Substitutions in an antibody Fv designed against a Cucumis melo S-protein homolog

The target is an S-protein homolog from Cucumis melo, possibly a single domain of it: MTSSLALGFSMFLLLPISLHATDELISLLPETTVTIVNEVGGPLLGIHCRSKQDDLGVNVVSSDKSYSFNFRPNVWGTTLFYCVFEWVKGQPHYFTIYDFKRDGKTCTNCRWLVYASGPCLQHSETSITCFPWNKNAPELKY

The starting Fv, with heavy (HC) and light (LC) chains each numbered sequentially, is: VH: EVQLQQSGAELVKPGASVKLSCTASGFSIRLYVMHWVKQRPEQGLEWIGRILPFDGDTKYDPKFQGKATITADTSSNSAYLQLSSLTSEDTAVYYCSRLRLLYGLDYWGQGTLVTVSA VL: DIQMTQSPSSLSASLGGKVTITCKASQDIGILLAWYQHKPGKGPRLLIHYANNLNPGIPSRFSGSGSGRDYSFSISNLEPEDIATYYCLQYHRTVTFGGGTKLEIK

Backbone model:
């Protein structure tokens, strides 16, 4: 009774439990929204974001307006989006707008205030963390 | 100010390869997406591909996959187009240009004529 | 990929007249559309960017309009120097040229 039923029950339980555990692990990776707000101080902001798999195209944002995109981080924790930022009379600037290693435990609605001096991650109405523009390509590209 | 200077005309035989250059002055190509465009007589402008020298990423029109290879050298501020296995269909003027997100392809080289002739 | 359909393929018009060229995109390109003039022996010249913005140094007799998928380009008060081929370009995702419009002046 115990040995045969336990073995047969274990095979059924292991198969469904294994599938359910895999599904639940995948479903625990929340959808993330990145929002980019133009705080450059007047001009239009051109934004071109891409990842290894996706090219989101160029999007243009008026002063104080925003552009958002959604994605689900991959289960390997390697999801990365980087963007080129450009406004009138400036050279282009680069920033890794999402890096799962930096951001995956920090935000699922990642709101970036983009100033001419650099992008700032908004934590609350009164708290931001500012970053310099990237000087080098993201490592995941090579 | 801003200039894209392309290499001189090429007269080449079928089956050969050629490498065209495009050297920028007045800006750093590392910061811009560089594009290559083909123009055959009585034909429209055809996009070949682009390179982003910042990360070395390339993308090609499917018609040019295997035909064209785009590279960049940020130390010489130059982009390159290599064309392989040349045929008469490759006889054209080839342009380089830079992309601005707000302006499109704003500056162009003068063009390089490639003539493929037996 | 985004496809661009440019019409007409050729035009003939009189000096001092007006012509209009259209481009239709296969999807919304967010007004990221440019217009170029191309003459033999020279590189293409950017006339209009962002659908309706004149590039510096371009005469105001050139104009552009449109949004979404549908865009137009016009030349008023045609001059002999306007003999050229004109192209639209979308630059929302990579770039795609329209088929071109050859303009002749009679």
């Amino acid at each position: 009774m115990t040995s045969s039923l336990a073995l047969g029950f274990s095979m059924f339980l292991l198969l469904p439990i294994s599938l359910h555990a895999t599904d639940e692990l995948i479903s625990l990776l929340p959808e993330t929204t990145v929002t980019i707000v133009n705080e450059v101080g007047g001009p239009l902001l051109g934004i071109h974001c891409r990842s290894k798999q996706d090219d989101l195209g160029v999007n243009v944002v008026s002063s104080d307006k925003s552009y958002s995109f959604n994605f689900r981080p991959n289960v390997w924790g390697t999801t990365l989006f980087y963007c080129v930022f450009e406004w009138v009379k400036g050279q282009p600037h680069y920033f890794t707008i999402y890096d799962f290693k930096r951001d995956g435990k920090t935000c699922t609605n990642c709101r970036w205030l983009v100033y001419a001096s650099g992008p700032c991650l908004q934590h609350s109405e009164t708290s931001i963390t500012c970053f310099p523009w990237n000087k080098n390509a993201p490592e995941l590209k090579y | 100010e801003v200039q894209l200077q392309q290499s001189g005309a090429e007269l080449v035989k079928p089956g050969a390869s050629v490498k065209l250059s495009c050297t920028a002055s007045g800006f750093s190509i590392r910061l811009y997406v560089m594009h290559w465009v083909k123009q055959r007589p009585e034909q429209g402008l055809e996009w070949i591909g682009r390179i982003l020298p910042f990360d070395g990423d390339t993308k090609y029109d499917p018609k040019f996959q295997g035909k064209a290879t785009i590279t960049a050298d940020t130390s010489s501020n130059s982009a390159y187009l290599q064309l392989s296995s040349l045929t008469s269909e490759d006889t054209a003027v080839y342009y380089c240009s830079r992309l601005r997100l707000l302006y499109g392809l704003d500056y162009w080289g003068q063009g390089t004529l490639v003539t493929v002739s037996a | 990929d985004i496809q661009m359909t440019q019409s007409p393929s050729s035009l003939s018009a009189s000096l001092g007249g007006k012509v209009t060229i259209t481009c239709k995109a296969s999807q919304d390109i967010g007004i990221l559309l440019a217009w170029y003039q191309h003459k033999p022996g020279k590189g293409p010249r950017l006339l209009i960017h962002y659908a309706n913005n004149l590039n510096p140094g371009i005469p105001s007799r050139f104009s552009g309009s449109g949004s979404g998928r549908d865009y137009s380009f016009s030349i008023s008060n045609l001059e002999p120097e306007d003999i050229a081929t004109y192209y639209c370009l979308q630059y929302h995702r990579t770039v795609t040229f329209g088929g071109g419009t050859k303009l002749e002046i009679k």

All structures and effects on binding described here come from computation, and none has been measured.

1. The first trial makes the substitution HC F54->V in CDR-H2, where the phenylalanine ring lies against target Y94, K135, N136 and A137. The change is predicted to be strongly deleterious, and the starting design remains the running best. The variant cannot be placed reliably on the target, so its contacts are unknown. Valine is hydrophobic but short and branched, and it probably cannot span the surface that the ring covers.

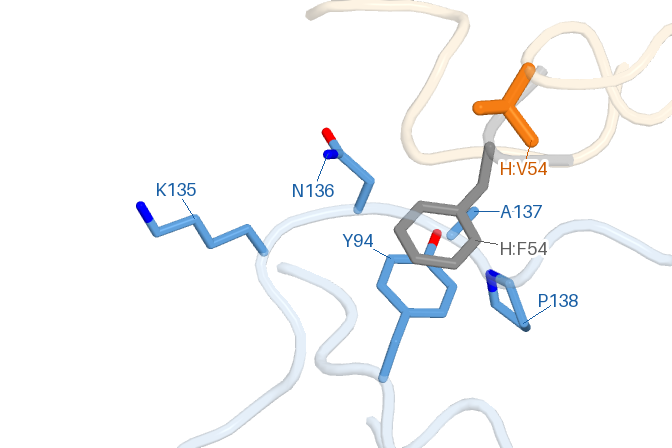
HC F54->V, with the old side chain in gray, the new one in orange, and target Y94, K135, N136, A137 and P138 in blue. Each close-up shows one of several predicted models, with close polar atoms joined by dashes; only those that persist from model to model count as bonds in the text.

2. The next trial combines HC R100->Y / LC Y50->F. The CDR-H3 arginine rests against target E86 and forms a salt bridge with it, while the CDR-L2 tyrosine touches target L44 and V60. The pair scores far below the running best and is discarded. No dependable model of the complex emerges. Putting a bulky neutral ring in place of the charged partner of E86 is a plausible cause, but this trial alone cannot separate that from the loss of the LC hydroxyl.

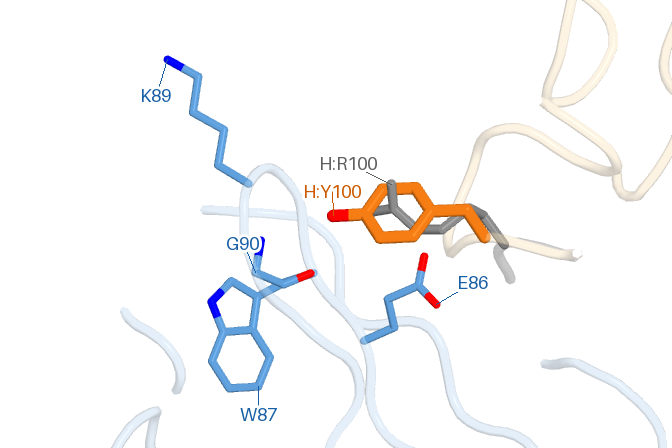
HC R100->Y, overlaid on the earlier design's pose, near target E86, W87, K89 and G90.

3. HC I29->F alters a CDR-H1 residue that has no persistent contact with the target. It is predicted to be beneficial, and the variant becomes the running best. The phenylalanine makes no lasting contact either, but its neighbors gain some: HC S28 hydrogen bonds to target Q91, and HC L31 now packs against target Y94. The effect is likely indirect, with the larger side chain adjusting how the loop sits on the antibody and so how it meets the target.

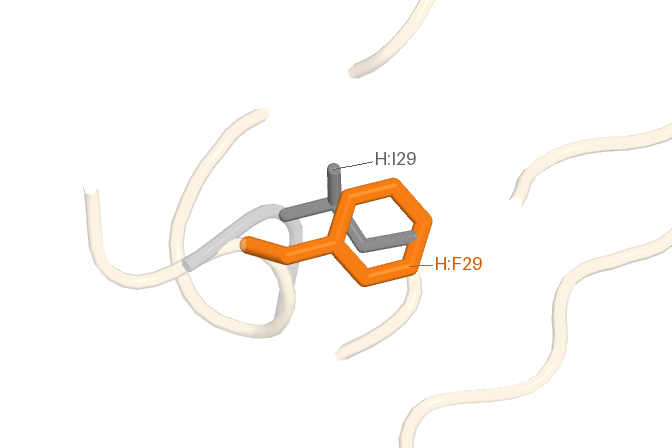
HC I29->F, with no target residue near enough to be drawn.

4. In the same loop, HC L31->I replaces a leucine that touches target Q91, P92 and Y94 and hydrogen bonds to Y94 through its backbone. The variant scores below the running best and is not kept. Isoleucine retains the backbone bond and the contacts with Q91 and P92, but no longer packs against Y94. Also lost are the HC S28 bond to target Q91, the HC D55 salt bridge to target R50 and the HC L101 contact with target G46, although HC R100 gains a bond to the backbone of target G90. Branching next to the backbone may shift the loop enough to disturb these more distant contacts.

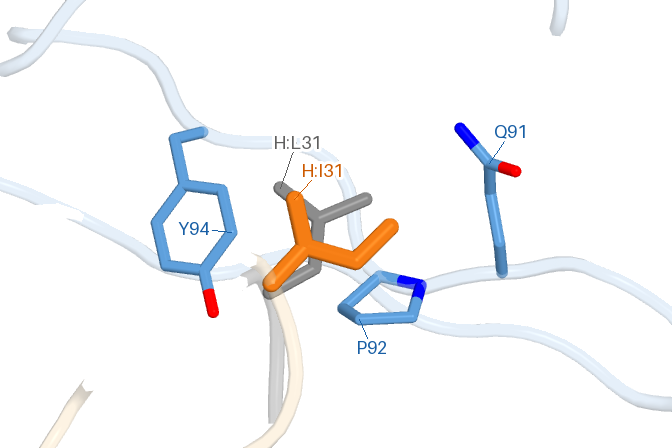
HC L31->I beside target Q91, P92 and Y94.

5. HC D55->W / HC L101->G changes two loops at once. The CDR-H2 aspartate forms a salt bridge with target R50 and a hydrogen bond with target Y82. The CDR-H3 leucine sits among target G46, I47, H48, V58, V84 and E86, with its backbone bonded to E86. The predicted effect is strongly deleterious, and neither substitution is retained. The model gives no trustworthy binding arrangement. Either change could be responsible, since one removes a charge pair and the other strips the side chain from a broad packing site.

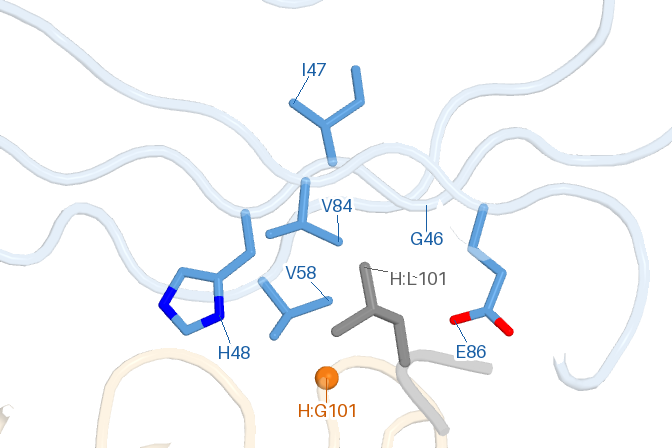
HC L101->G among target G46, I47, H48, V58, V84 and E86.

6. HC L102->V shortens the adjacent CDR-H3 leucine, which lies against target V60, W87 and V88. This substitution is predicted to be neutral, so the running best keeps leucine. Valine still touches W87 and picks up target E86, while giving up V60 and V88. The position appears to tolerate a smaller hydrophobic side chain, perhaps because the new packing offsets what is lost.

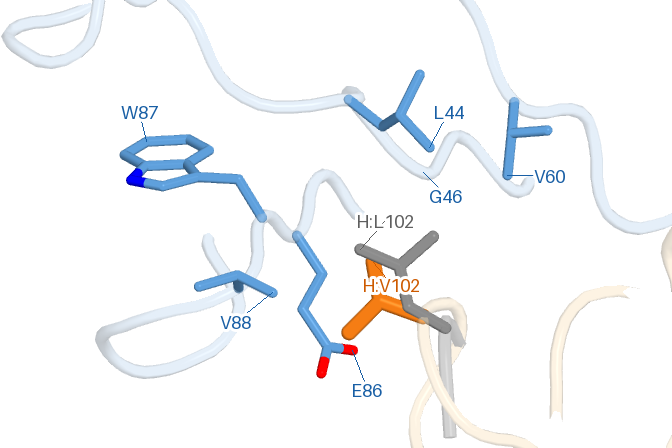
HC L102->V with target L44, G46, V60, E86, W87 and V88.

7. In CDR-L3, LC H92->R replaces a histidine that rests on target G57 and hydrogen bonds to the backbone of target V58 through both its main chain and its side chain. The variant scores above the running best and takes its place. Arginine preserves the bonding to V58, loses the G57 packing and adds a hydrogen bond to target N59. Its long, flexible side chain, rich in hydrogen bond donors, may reach the polar groups along this stretch more easily.

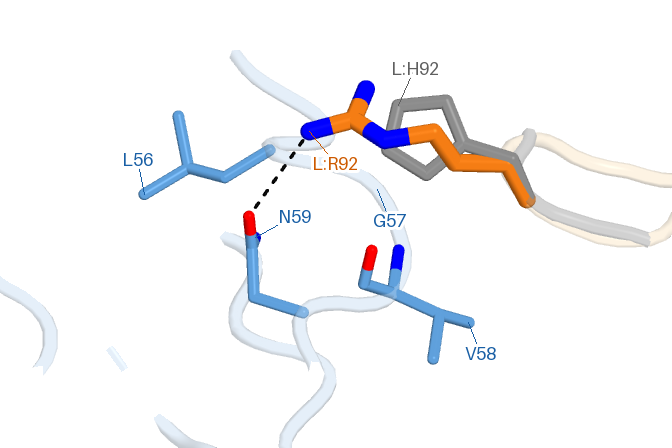
LC H92->R alongside target L56, G57, V58 and N59.

8. HC L101->N is made alone, at the leucine lodged among target G46, I47, H48, V58, V84 and E86. It is predicted to be strongly deleterious, and leucine stays. No reliable pose is obtained. Asparagine is a somewhat smaller, polar counterpart of leucine, and its amide is costly to remove from water without suitable partners. The result suggests that close nonpolar packing on these target strands is central to the interface.

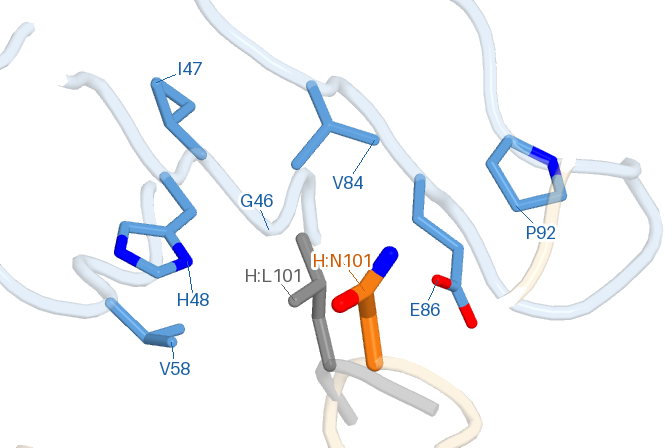
HC L101->N, overlaid on the earlier design's pose, with target G46, I47, H48, V58, V84, E86 and P92.

9. HC Y32->N / HC L101->I exchanges a CDR-H1 tyrosine that lies against target P92 and swaps the same CDR-H3 leucine for its isomer. The combination falls far below the running best and is dropped. Isoleucine keeps all of leucine's partners, but asparagine has no stable contact. HC S28 and HC L31 both lose target Q91, and HC L52 loses target Y94. New hydrogen bonds link HC R100 to the backbone of target G90 and the HC L102 backbone to target E86. The contacts point toward loss of the tyrosine ring as the cause, though a poorer fit of isoleucine cannot be excluded.

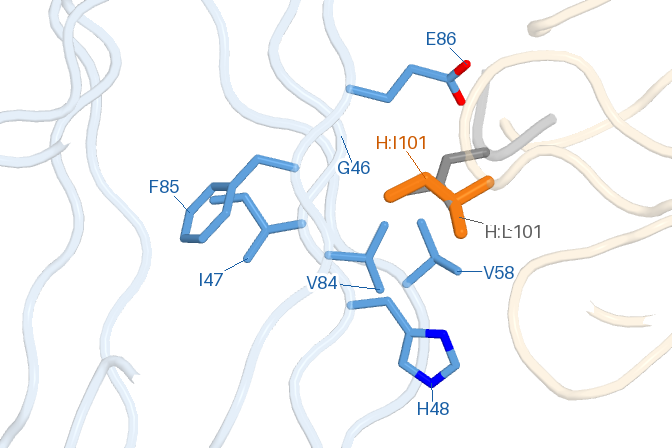
HC L101->I among target G46, I47, H48, V58, V84, F85 and E86.

10. LC L32->Q / LC Y50->Q puts glutamine in place of a CDR-L1 leucine touching target V58 and the CDR-L2 tyrosine touching target L44 and V60. The pair scores about level with the running best, which is unchanged. LC Q32 still meets V58, LC Q50 only grazes L44 and V60, and LC R93 loses its hydrogen bond to the backbone of target L56. The tyrosine's packing therefore seems to contribute little, unless the two substitutions offset each other.

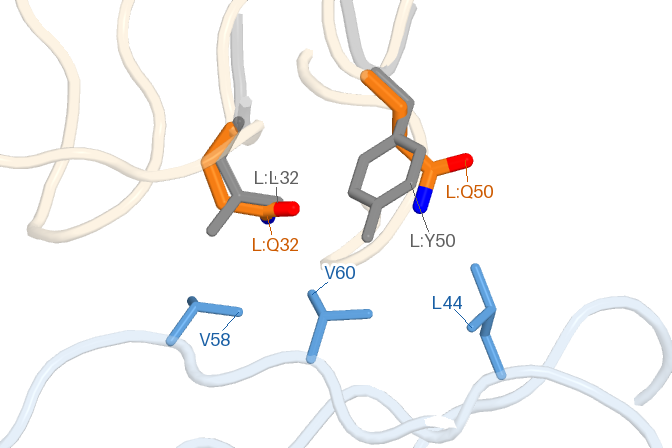
LC L32->Q / LC Y50->Q facing target L44, V58 and V60.

11. HC V33->F / HC R100->H involves a CDR-H1 valine with no consistent target contact and the CDR-H3 arginine, which at this stage pairs with target E86 and bonds to the backbone of target V88. Together they are predicted to be beneficial, and both enter the running best. The phenylalanine packs against target H48 and R50, and the histidine stays against E86 with a hydrogen bond in place of the salt bridge. HC Y32 also bonds to E86, HC R50 forms a salt bridge with target D55, and HC F54 reaches target N134, while HC L31 loses its hold on target Q91 and Y94. The new ring may fill unused space, and the compact histidine may let HC Y32 approach E86, but neither substitution can be credited alone.

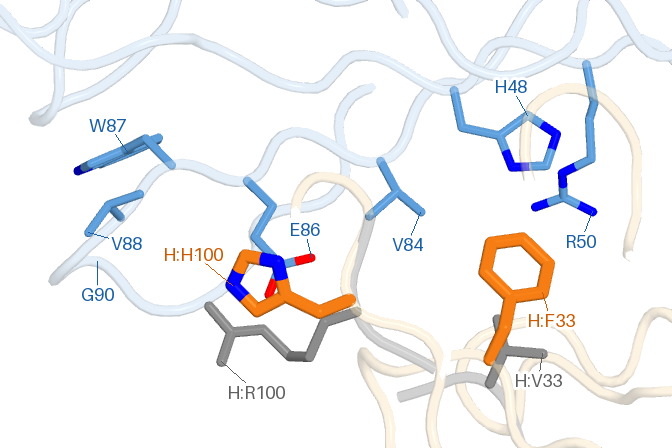
HC V33->F / HC R100->H with target H48, R50, V84, E86, W87, V88 and G90.

12. LC Y50->F, now on its own, removes the hydroxyl from the ring that contacts target L44 and V60. The predicted effect is neutral, and tyrosine is retained. Phenylalanine touches the same residues, so the hydroxyl appears dispensable. This points to HC R100->Y as the likelier source of the large drop in trial 2, although the surrounding design has since changed.

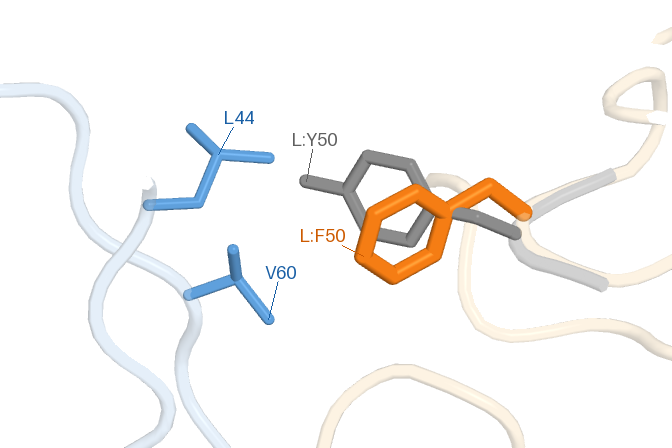
LC Y50->F next to target L44 and V60.

13. HC F54->I / HC H100->R replaces the ring that covers target Y94 and N134 through A137, and returns the histidine bonded to target E86 to arginine. The variant scores below the running best and is set aside. Isoleucine reaches only N136 and A137. Arginine recovers its E86 salt bridge and its bond to the backbone of target V88, and HC L31 regains target Q91 and Y94. However, HC Y32 loses its bond to E86 and HC D55 loses its contacts with Y94. Reduced coverage at HC position 54 is a likely cause, in line with trial 1, though the reversion may contribute.

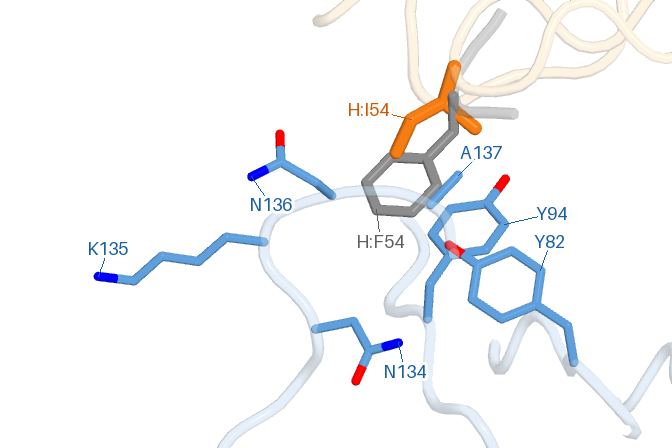
HC F54->I with target Y82, Y94, N134, K135, N136 and A137.

14. HC F33->N / HC L101->Q introduces amides for the phenylalanine against target H48 and R50 and for the leucine on the neighboring patch, which includes target I47, V58 and V84. This pair is predicted to be strongly deleterious and is not carried forward. The complex is too uncertain for contacts to be assigned. Both changes remove nonpolar surface around H48, and trial 8 suggests that a polar residue at HC position 101 could be enough to explain the result.

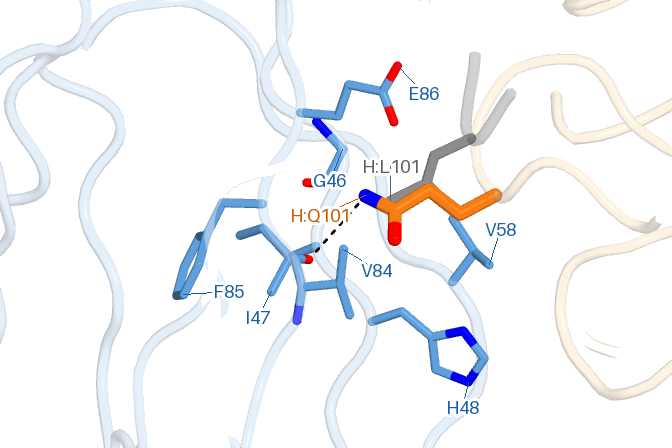
HC L101->Q among target G46, I47, H48, V58, V84, F85 and E86.

15. HC L101->M / LC R92->L changes that same leucine along with the CDR-L3 arginine, which in the running best hydrogen bonds to the backbone of target L56 and V58. The variant scores far below the running best, and both substitutions are discarded. It has no well-defined position on the target. Methionine is hydrophobic but longer and more flexible than leucine, and a leucine side chain at LC position 92 cannot donate hydrogen bonds. Either difference, or both, may account for the drop.

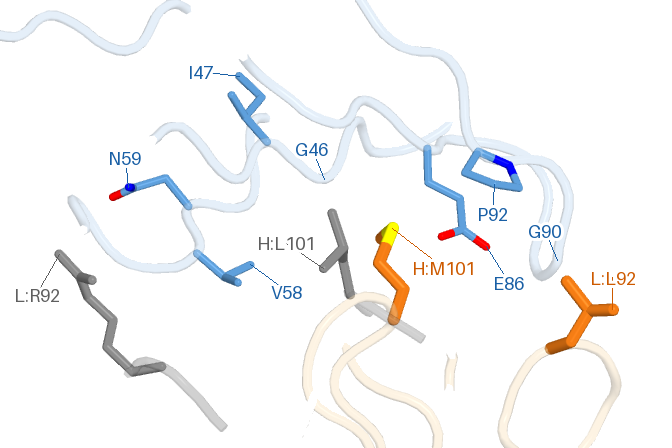
HC L101->M / LC R92->L with target G46, I47, V58, N59, E86, G90 and P92.

16. HC L31->M replaces the CDR-H1 leucine, which now touches only target P92. The substitution is predicted to be neutral, and the running best stands. Methionine extends along target P92, H93 and Y94, so wider contact does not by itself improve the prediction. Its flexibility may cancel the extra packing. Unlike the isoleucine of trial 4, it has no branch next to the backbone, which may be why it is tolerated.

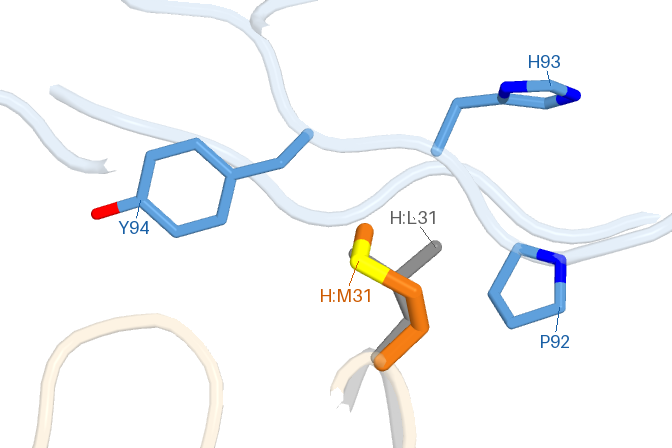
HC L31->M beside target P92, H93 and Y94.

The best design overall comes from trial 11 and carries HC I29->F / HC V33->F / HC R100->H / LC H92->R. It scores far above the starting design, and its interface is predicted with confidence. Its sequence is: VH: EVQLQQSGAELVKPGASVKLSCTASGFSFRLYFMHWVKQRPEQGLEWIGRILPFDGDTKYDPKFQGKATITADTSSNSAYLQLSSLTSEDTAVYYCSRLHLLYGLDYWGQGTLVTVSA VL: DIQMTQSPSSLSASLGGKVTITCKASQDIGILLAWYQHKPGKGPRLLIHYANNLNPGIPSRFSGSGSGRDYSFSISNLEPEDIATYYCLQYRRTVTFGGGTKLEIK

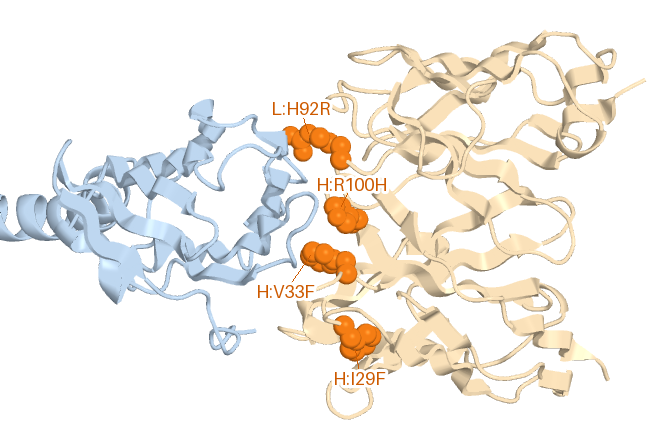
The whole final complex, with the target in pale blue, the binder in pale orange and the side chains that differ from the start as orange spheres.

The predictions favor a binder built around two hydrophobic anchors: leucine at HC 101, on the target surface formed by G46 to H48, V58, V84 and E86, and a broad ring at HC 54, across target Y94 and N134 to A137. They also favor phenylalanine at HC 33, against target H48 and R50, in combination with histidine at HC 100, which shares target E86 with HC Y32. Phenylalanine at HC 29 appears to help by shaping CDR-H1, and arginine at LC 92 supplies hydrogen bonds to the target backbone around L56 and V58. HC D55 and HC D57 complement the charge of target R50, although neither is tested alone.

The predictions leave more freedom at HC 102, LC 32 and LC 50, and HC 31 accepts methionine. They disfavor a short aliphatic residue at HC 54, isoleucine at HC 31 and a polar residue at HC 101. Every variant lacking HC L101 is predicted to be much poorer, even with another hydrophobic residue there, though only asparagine is tested in isolation. Tyrosine at HC 100 and loss of the ring at HC 32 also appear unfavorable, on the weaker evidence of paired substitutions.